# Reshaping an antibody against a cyanobacterial regulator

Our target was a transcriptional regulator from Cyanophyceae, possibly just one domain of it.

Target sequence: MNNSNAYIELLKSFPPRPITVESELIATQETSDSLLDKGELTPDECDYLNLLGMLVYEYEQTLEPIPDIYGVELLNALI

The binder was an antibody Fv, the paired heavy and light variable domains.

Starting design: VH: QVQLVQSGAEVKKPGSSVKVSCKASGYSSAYYKMHWVRQAPGQGLEWIGYIYAYSGSTEYNQKFKDKATITADESTNTAYMELSSLRSEDTAVYYCARAVLFNDYWGQGTLVTVSS VL: DIQMTQSPSTLSASVGDRVTITCSASSSVYFLHWYQQKPGKAPKLLIYTASNRASGVPARFSGSGSGTEFTLTISSLQPDDFATYYCHQYYSLPWTFGQGTKVEVK

In silico complex, binder last:
Amino acid sequence: MNNSNAYIELLKSFPPRPITVESELIATQETSDSLLDKGELTPDECDYLNLLGMLVYEYEQTLEPIPDIYGVELLNALI
Amino acid sequence: QVQLVQSGAEVKKPGSSVKVSCKASGYSSAYYKMHWVRQAPGQGLEWIGYIYAYSGSTEYNQKFKDKATITADESTNTAYMELSSLRSEDTAVYYCARAVLFNDYWGQGTLVTVSS
Amino acid sequence: DIQMTQSPSTLSASVGDRVTITCSASSSVYFLHWYQQKPGKAPKLLIYTASNRASGVPARFSGSGSGTEFTLTISSLQPDDFATYYCHQYYSLPWTFGQGTKVEVK
């Protein structure tokens, strides 16, 4: 269990919250991307990214993602 | 519903250029990185780069930094990738993809064929 | 760059077989995904972050592993599962893919 000071400081720097509006999505993704672009992540940073990713994933479920991604042929048929 | 629709197949001569489009619908594409990935015939997948249109930030795989230029037009919700100085080795299917950490959407692919 | 190496490159199997595909990373990765691709179609996400099934993916698909060694398992191969499978590290730029494993009918 990683309850180190470093993990707590990540939580303080950008407190994760359920995403309900686009501005929250943007902030959460930019925080995630900043860490991913930095690279060479610590275990605490990986845990924090996993948390942020779960929040984005939950938000994306409300946008009606298509479970079947074989849409190439369907899209061609609709055009 | 999230969809990525790419422009149609292209046949090009060596030395020319091509610009592939990727129009997003069902979400505001400016707030998500749009990635480009290629797949040469019978080969695996190679990451080319991305654009984050909100900031204008781009990143490129070093292999493609002199080959590809990725841009976006927020007003049309469309990303573009231009390939320059085409060679036969550039023949491939090119995909756009919106990838977030645990979820992604892919365009249908655009075949670019480079032949004399 | 983190190199991703898959084994085997090609696998001949029959319906009902247990299929195991491995992916080795040249250095530790945390975010490792598995994709399925059928001819003429875009890749489809099967497993995210090593072991989590994406929405709508049948329970016969499972992923395991961490660090540098990862495994995709199909517990009982079905006709719909003949395809090419790729591992993908979503951890460090440039994002890299394994060379693919083609699962074909025996």

The site lay on helical stretches spanning E22 to K38 and L49 to E60, plus adjoining loops, and mixed acidic side chains with hydrophobic ones. Target residues appear here without a prefix, while H: and L: mark the antibody's heavy and light chains, each numbered sequentially.

Nothing was measured: every structure was computed, and every outcome was inferred from those structures. A script made each candidate from the best design so far, the incumbent, and the two were compared. We began with an antibody that had no reliable placement on the target.

## 1. L:L93F

The first change swapped a CDR-L3 leucine, with no known partner, for phenylalanine. The candidate ranked lower. Its placement was also uncertain, leaving no contacts to explain why.

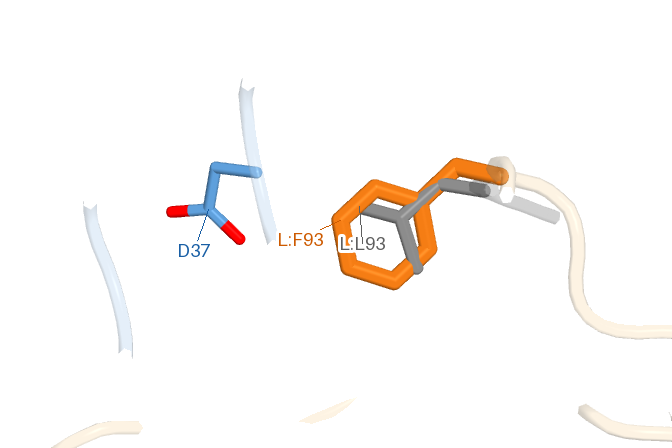
L:L93F near target D37, with the old binder laid onto the new pose; in close-ups, old side chains are gray, new ones orange and target residues blue. These views use one predicted model apiece and draw its polar contacts as dashes; the description keeps to bonds found in a majority of the models.

## 2. H:Y31L

In CDR-H1, a tyrosine without assignable contacts became leucine. The ranking hardly moved, so the incumbent stayed. Trading the ring for a branched side chain left the pose unresolved.

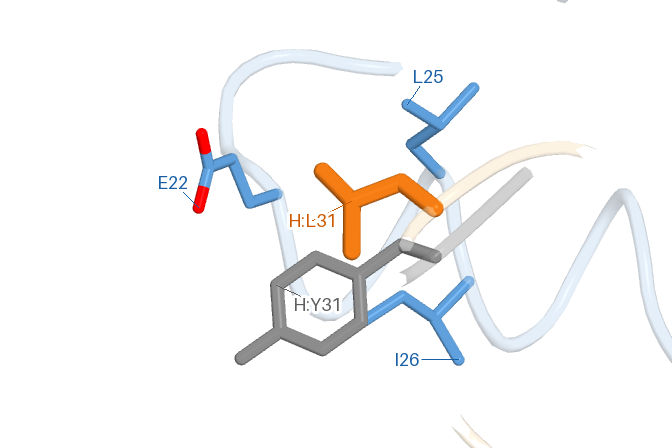
H:Y31L with target E22, L25 and I26.

## 3. H:R98K

Lysine replaced a CDR-H3 arginine whose partners were unknown. This candidate ranked about level and was not kept. The lysine formed a salt bridge with E60, but arginine is also positive, which may explain the tie.

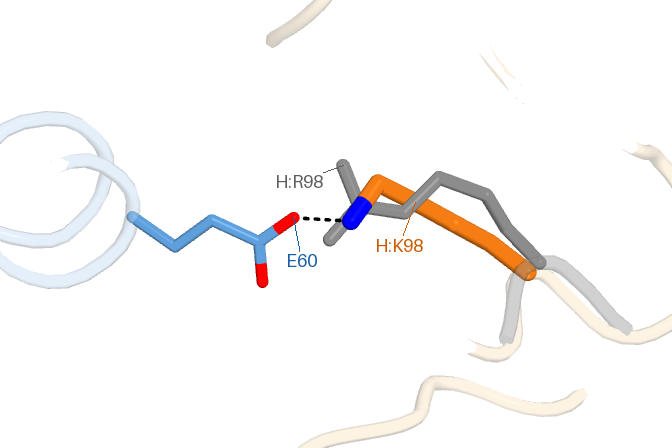
H:R98K beside target E60.

## 4. H:Y31I and L:S55T

Next came isoleucine in CDR-H1 and threonine in CDR-L2, replacing residues with no established contacts. Predicted binding was essentially unchanged, and the incumbent remained. H:I31 found no steady partner and L:T55 only grazed Y57 and Q61, apparently adding little.

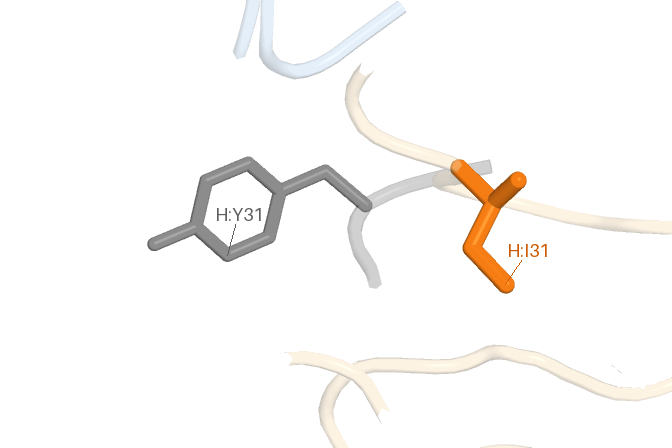
H:Y31I, with the old binder laid onto the new pose and no target residue close enough to draw.

## 5. L:Y30S

A CDR-L1 tyrosine, its contacts undefined, shrank to serine. The change was predicted to diminish binding. With no trustworthy pose, the cause stayed unclear.

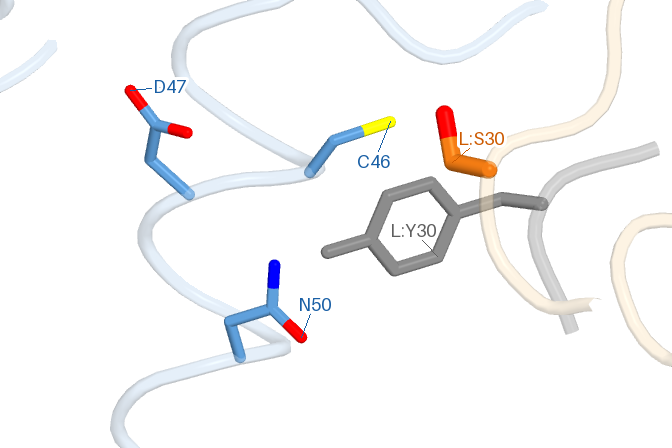
L:Y30S with target C46, D47 and N50.

## 6. L:Y30D and L:S55G

That same unplaced tyrosine became aspartate, while the CDR-L2 serine became glycine. The pair ranked lower. Extra negative charge might suit an acidic target poorly, but no dependable pose supported that guess.

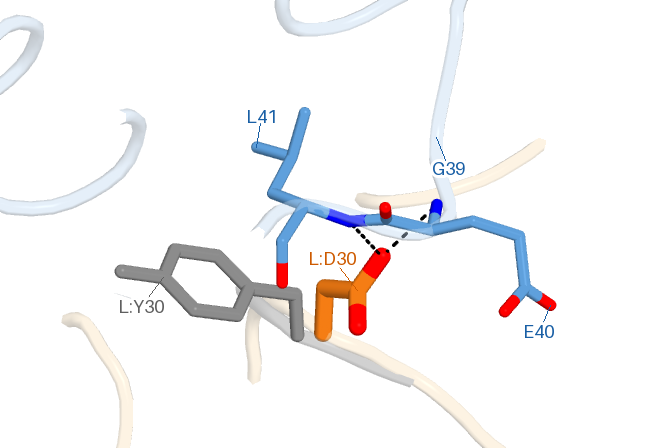
L:Y30D near target G39, E40 and L41, with the old binder laid onto the new pose.

## 7. H:S28Y, H:R98I, L:Y30R and L:Y48F

These changes covered CDR-H1, CDR-H3, CDR-L1 and the light framework, all at positions without known partners. The candidate fell below the incumbent. It removed one positive charge and added another, but its uncertain placement offered no explanation.

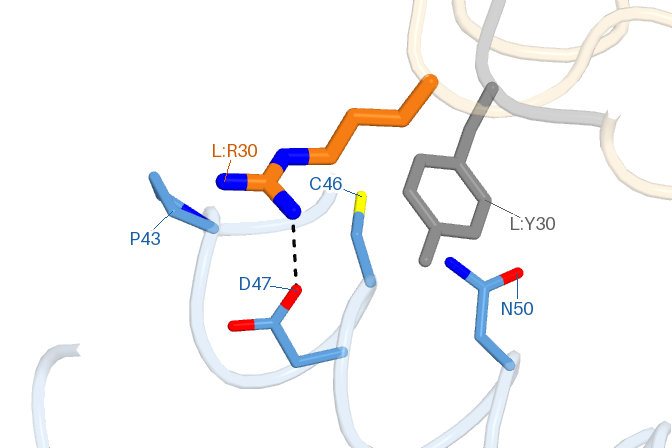
L:Y30R with target P43, C46, D47 and N50.

## 8. H:Y52P, H:F102I, L:Y30R and L:Y48L

Here aromatic residues of unknown role were replaced in CDR-H2, CDR-H3, CDR-L1 and the light framework. Together the changes were predicted to diminish binding. The pose remained doubtful, and no single lost ring could be blamed.

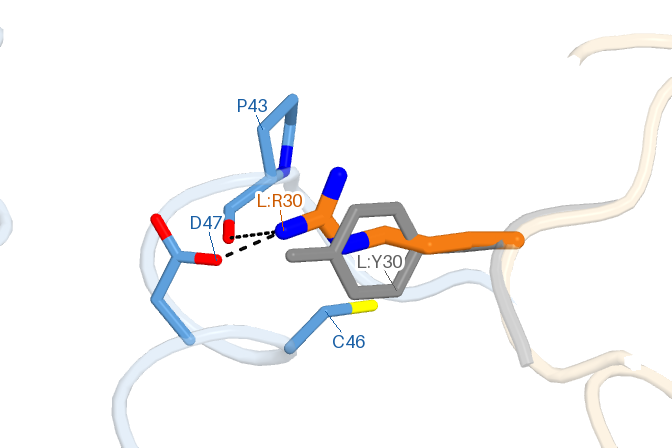
L:Y30R near target P43, C46 and D47, with the old binder laid onto the new pose.

## 9. H:Y54R, H:Y105F, L:Y30T and L:F31Y

This set altered CDR-H2, CDR-H3 and neighboring CDR-L1 positions, none with defined contacts. It ranked lower, and again there was no reliable interface to interpret.

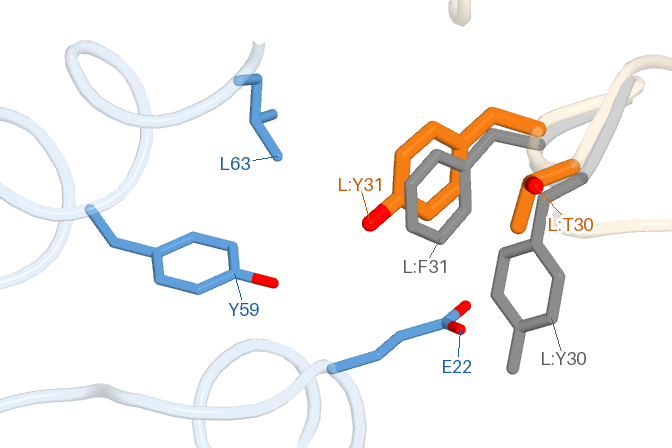
L:F31Y and L:Y30T with target E22, Y59 and L63, the old binder laid onto the new pose.

## 10. H:Y31W, H:K33T, H:F102V and L:Y30I

CDR-H1 gained a larger ring and lost a charge, while CDR-H3 and CDR-L1 each lost a ring. The old residues had no assignable partners. A lower ranking followed, unexplained by the still unsettled pose.

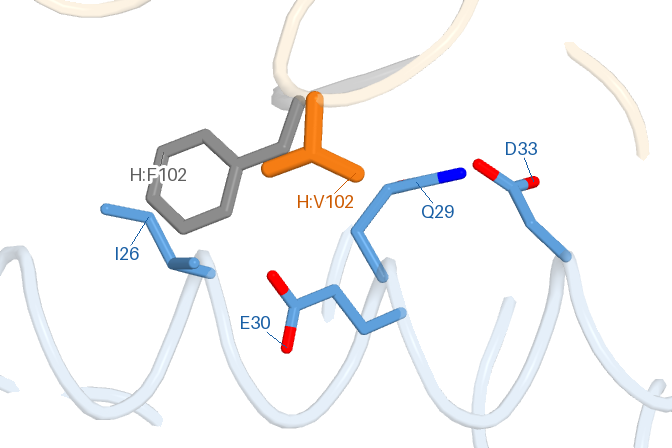
H:F102V with target I26, Q29, E30 and D33, the old binder laid onto the new pose.

## 11. H:Y31A

The unplaced CDR-H1 tyrosine was cut back to alanine. This was predicted to boost binding greatly, and the candidate became the incumbent. The antibody now had a defined pose, with H:A31 nestled against L25 and I26. A methyl group probably let the loop approach this hydrophobic patch more closely than tyrosine, leucine or isoleucine had allowed.

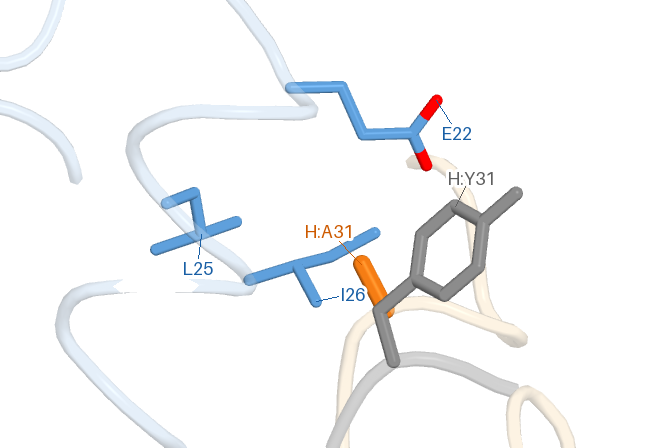
H:Y31A with target E22, L25 and I26.

## 12. H:Y52H, H:F102S, L:Y30T and L:Y90F

Before these changes, H:Y52 lay against E30 and hydrogen-bonded to it, while H:F102 covered N50, G53, M54 and Y57. L:Y30 touched C46 and hydrogen-bonded to N50, and L:Y90 brushed L36.

The candidate ranked far lower and had no reliable pose. Replacing a well-packed phenylalanine with small, polar serine was a plausible cause, though the other changes could have contributed.

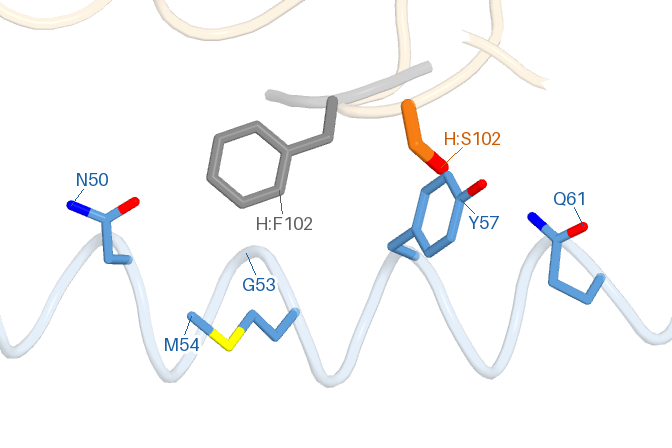
H:F102S with target N50, G53, M54, Y57 and Q61, the variant laid onto the earlier design's pose.

## 13. H:A30S and L:P94I

Neither the CDR-H1 alanine nor the CDR-L3 proline touched the target steadily. Replacing them was predicted to diminish binding.

H:S30 barely reached E22, L:I94 found no partner, and the pose shifted. H:Y27 gained contact with L63, H:L101 with S32, and H:S29 took over the hydrogen bond to E22 from H:S28. H:Y32 lost its packing on L25 and its hydrogen bond to E60, which may have outweighed the gains.

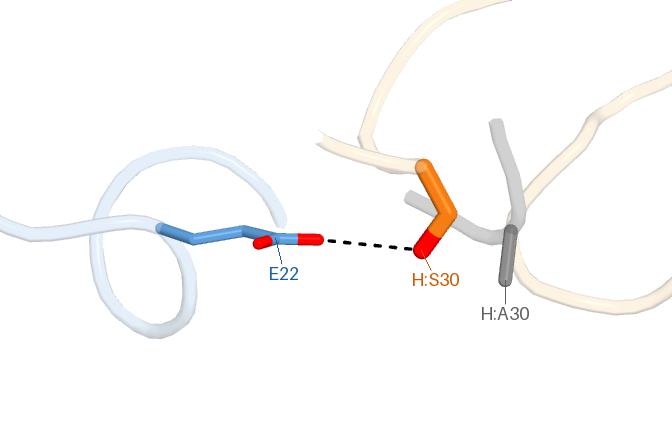
H:A30S beside target E22.

## 14. H:Y32F

This change removed the hydroxyl from a CDR-H1 tyrosine that rested against L25 and E60 and hydrogen-bonded to the latter. The candidate ranked far lower, and its placement became uncertain. In this incumbent, the hydroxyl seemed to help hold the pose.

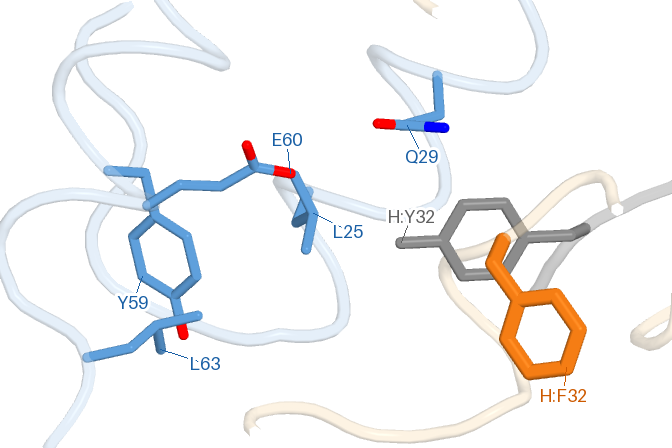
H:Y32F with target L25, Q29, Y59, E60 and L63.

## 15. H:K33R, L:Y30S, L:L93G and L:P94I

H:K33 in CDR-H1 had formed a salt bridge with D33, and L:Y30 had engaged C46 and N50. L:L93 and L:P94 had no steady partners. The combination ranked higher and became the incumbent.

In a shifted pose, H:R33 bridged both D33 and D37, as arginine's broad charged group can. L:S30 met E40 and hydrogen-bonded to the backbone of G39 and L41. The backbone of L:G93 bonded to D37, while L:I94 stayed unengaged. H:V100 moved from V56 to L36, H:L101 took over N50 from H:F102, H:Y32 gained Q29, and H:N103 lost its hydrogen bond to E60.

Smaller light-chain residues may have let the backbones meet, but no change could be credited individually. Notably, L:Y30S alone had ranked lower in the starting design.

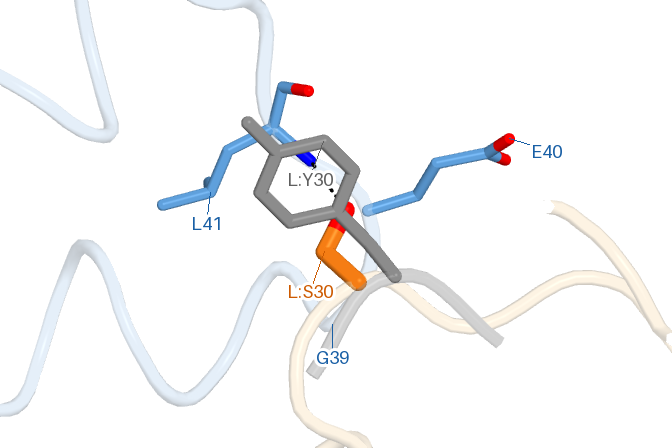
L:Y30S with target G39, E40 and L41, the old binder laid onto the new pose.

## 16. L:S92N and L:G93A

Both CDR-L3 residues had hydrogen-bonded to D37 through their backbones. Enlarging them was predicted to diminish binding. Those bonds disappeared, leaving only glancing contacts around D37, and H:V100 lost L36. H:N103 gained packing on Y57 and L:S30 on L41, but the added bulk probably spoiled a close backbone fit.

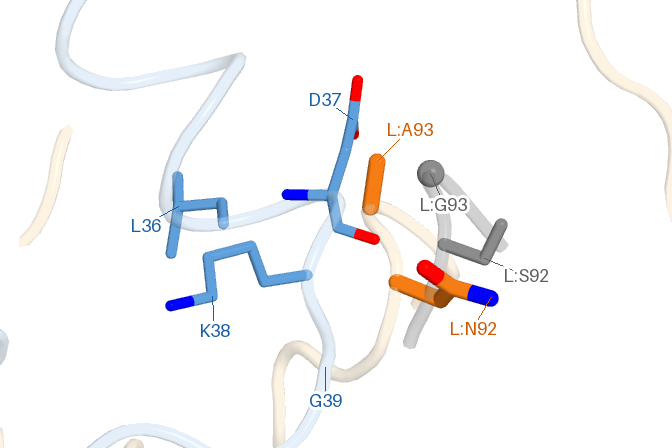
L:S92N and L:G93A with target L36, D37, K38 and G39.

## 17. H:Y54E

Glutamate replaced a CDR-H2 tyrosine that leaned on I26. The candidate ranked lower. H:E54 only skimmed I26 and E30, so the change likely sacrificed hydrophobic packing while bringing like charges together.

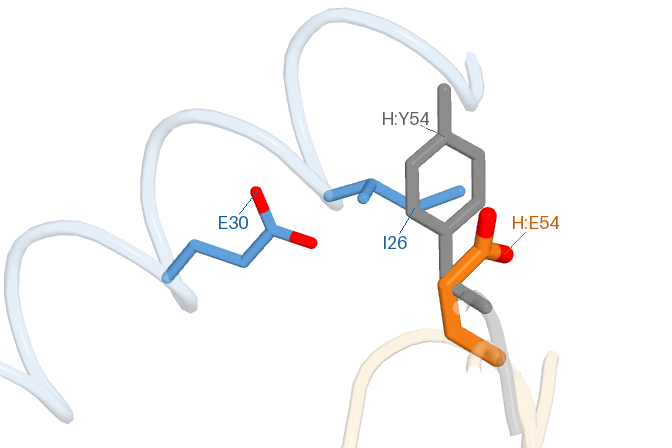
H:Y54E with target I26 and E30.

## 18. H:Y32F and H:A53P

H:Y32 now lay against L25, Q29 and V56 and still hydrogen-bonded to E60, while H:A53 in CDR-H2 had no steady partner. The pair was predicted to boost binding, and both changes were kept.

H:F32 retained the packing without the hydrogen bond, H:S28 gained contact with E22, and H:P53 made no steady contact. Why was losing the hydroxyl tolerable here, unlike in candidate 14? Proline may have stiffened its loop, or the changes from candidate 15 may have secured the pose. The candidates did not separate these possibilities.

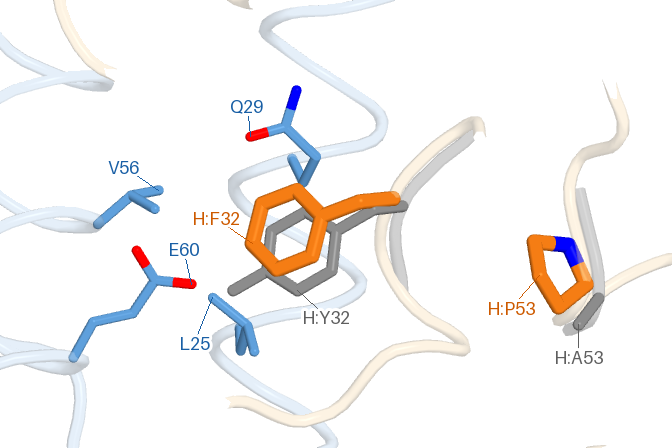
H:Y32F and H:A53P with target L25, Q29, V56 and E60.

## What the predictions favored

Candidate 18 was the best overall, ranking far higher than the start with a confidently modelled interface. It carried H:Y31A, H:Y32F, H:K33R, H:A53P, L:Y30S, L:L93G and L:P94I.

Final design: VH: QVQLVQSGAEVKKPGSSVKVSCKASGYSSAAFRMHWVRQAPGQGLEWIGYIYPYSGSTEYNQKFKDKATITADESTNTAYMELSSLRSEDTAVYYCARAVLFNDYWGQGTLVTVSS VL: DIQMTQSPSTLSASVGDRVTITCSASSSVSFLHWYQQKPGKAPKLLIYTASNRASGVPARFSGSGSGTEFTLTISSLQPDDFATYYCHQYYSGIWTFGQGTKVEVK

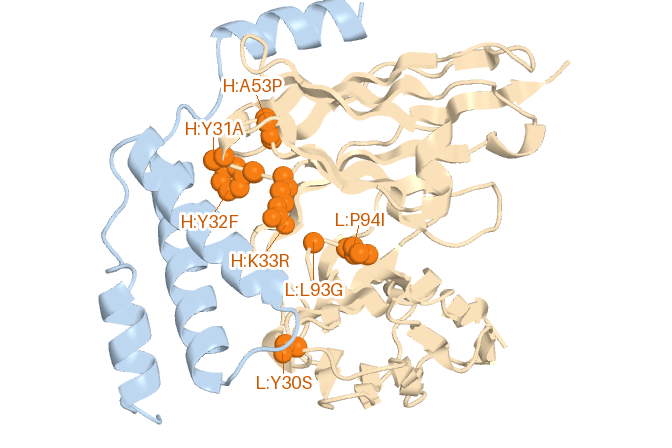
The whole final complex, target pale blue and binder pale orange, with side chains that differ from the start as orange spheres.

The predictions most clearly favored a tiny side chain at H:31, against L25 and I26. Aromatic rings sat around it: H:F32 on L25, Q29 and V56, H:Y54 on I26, and H:Y52 hydrogen-bonding to E30. Hydrophobic H:V100, H:L101 and H:F102 covered L36, L49 and M54, with L:F31 also meeting L36, L41 and L49.

Positive charge suited the target's acids, with H:R33 facing D33 and D37, and H:R98 facing E60. Small residues at L:30, L:92 and L:93 accompanied backbone hydrogen bonds around D37 to L41.

The predictions argued against bulk at H:31, enlarging L:92 and L:93 together, an acid at H:54, and stripping several interface rings at once. They favored keeping the hydroxyl at H:32 in one background and tolerated its loss in another, so such changes needed judging alongside the rest of the interface.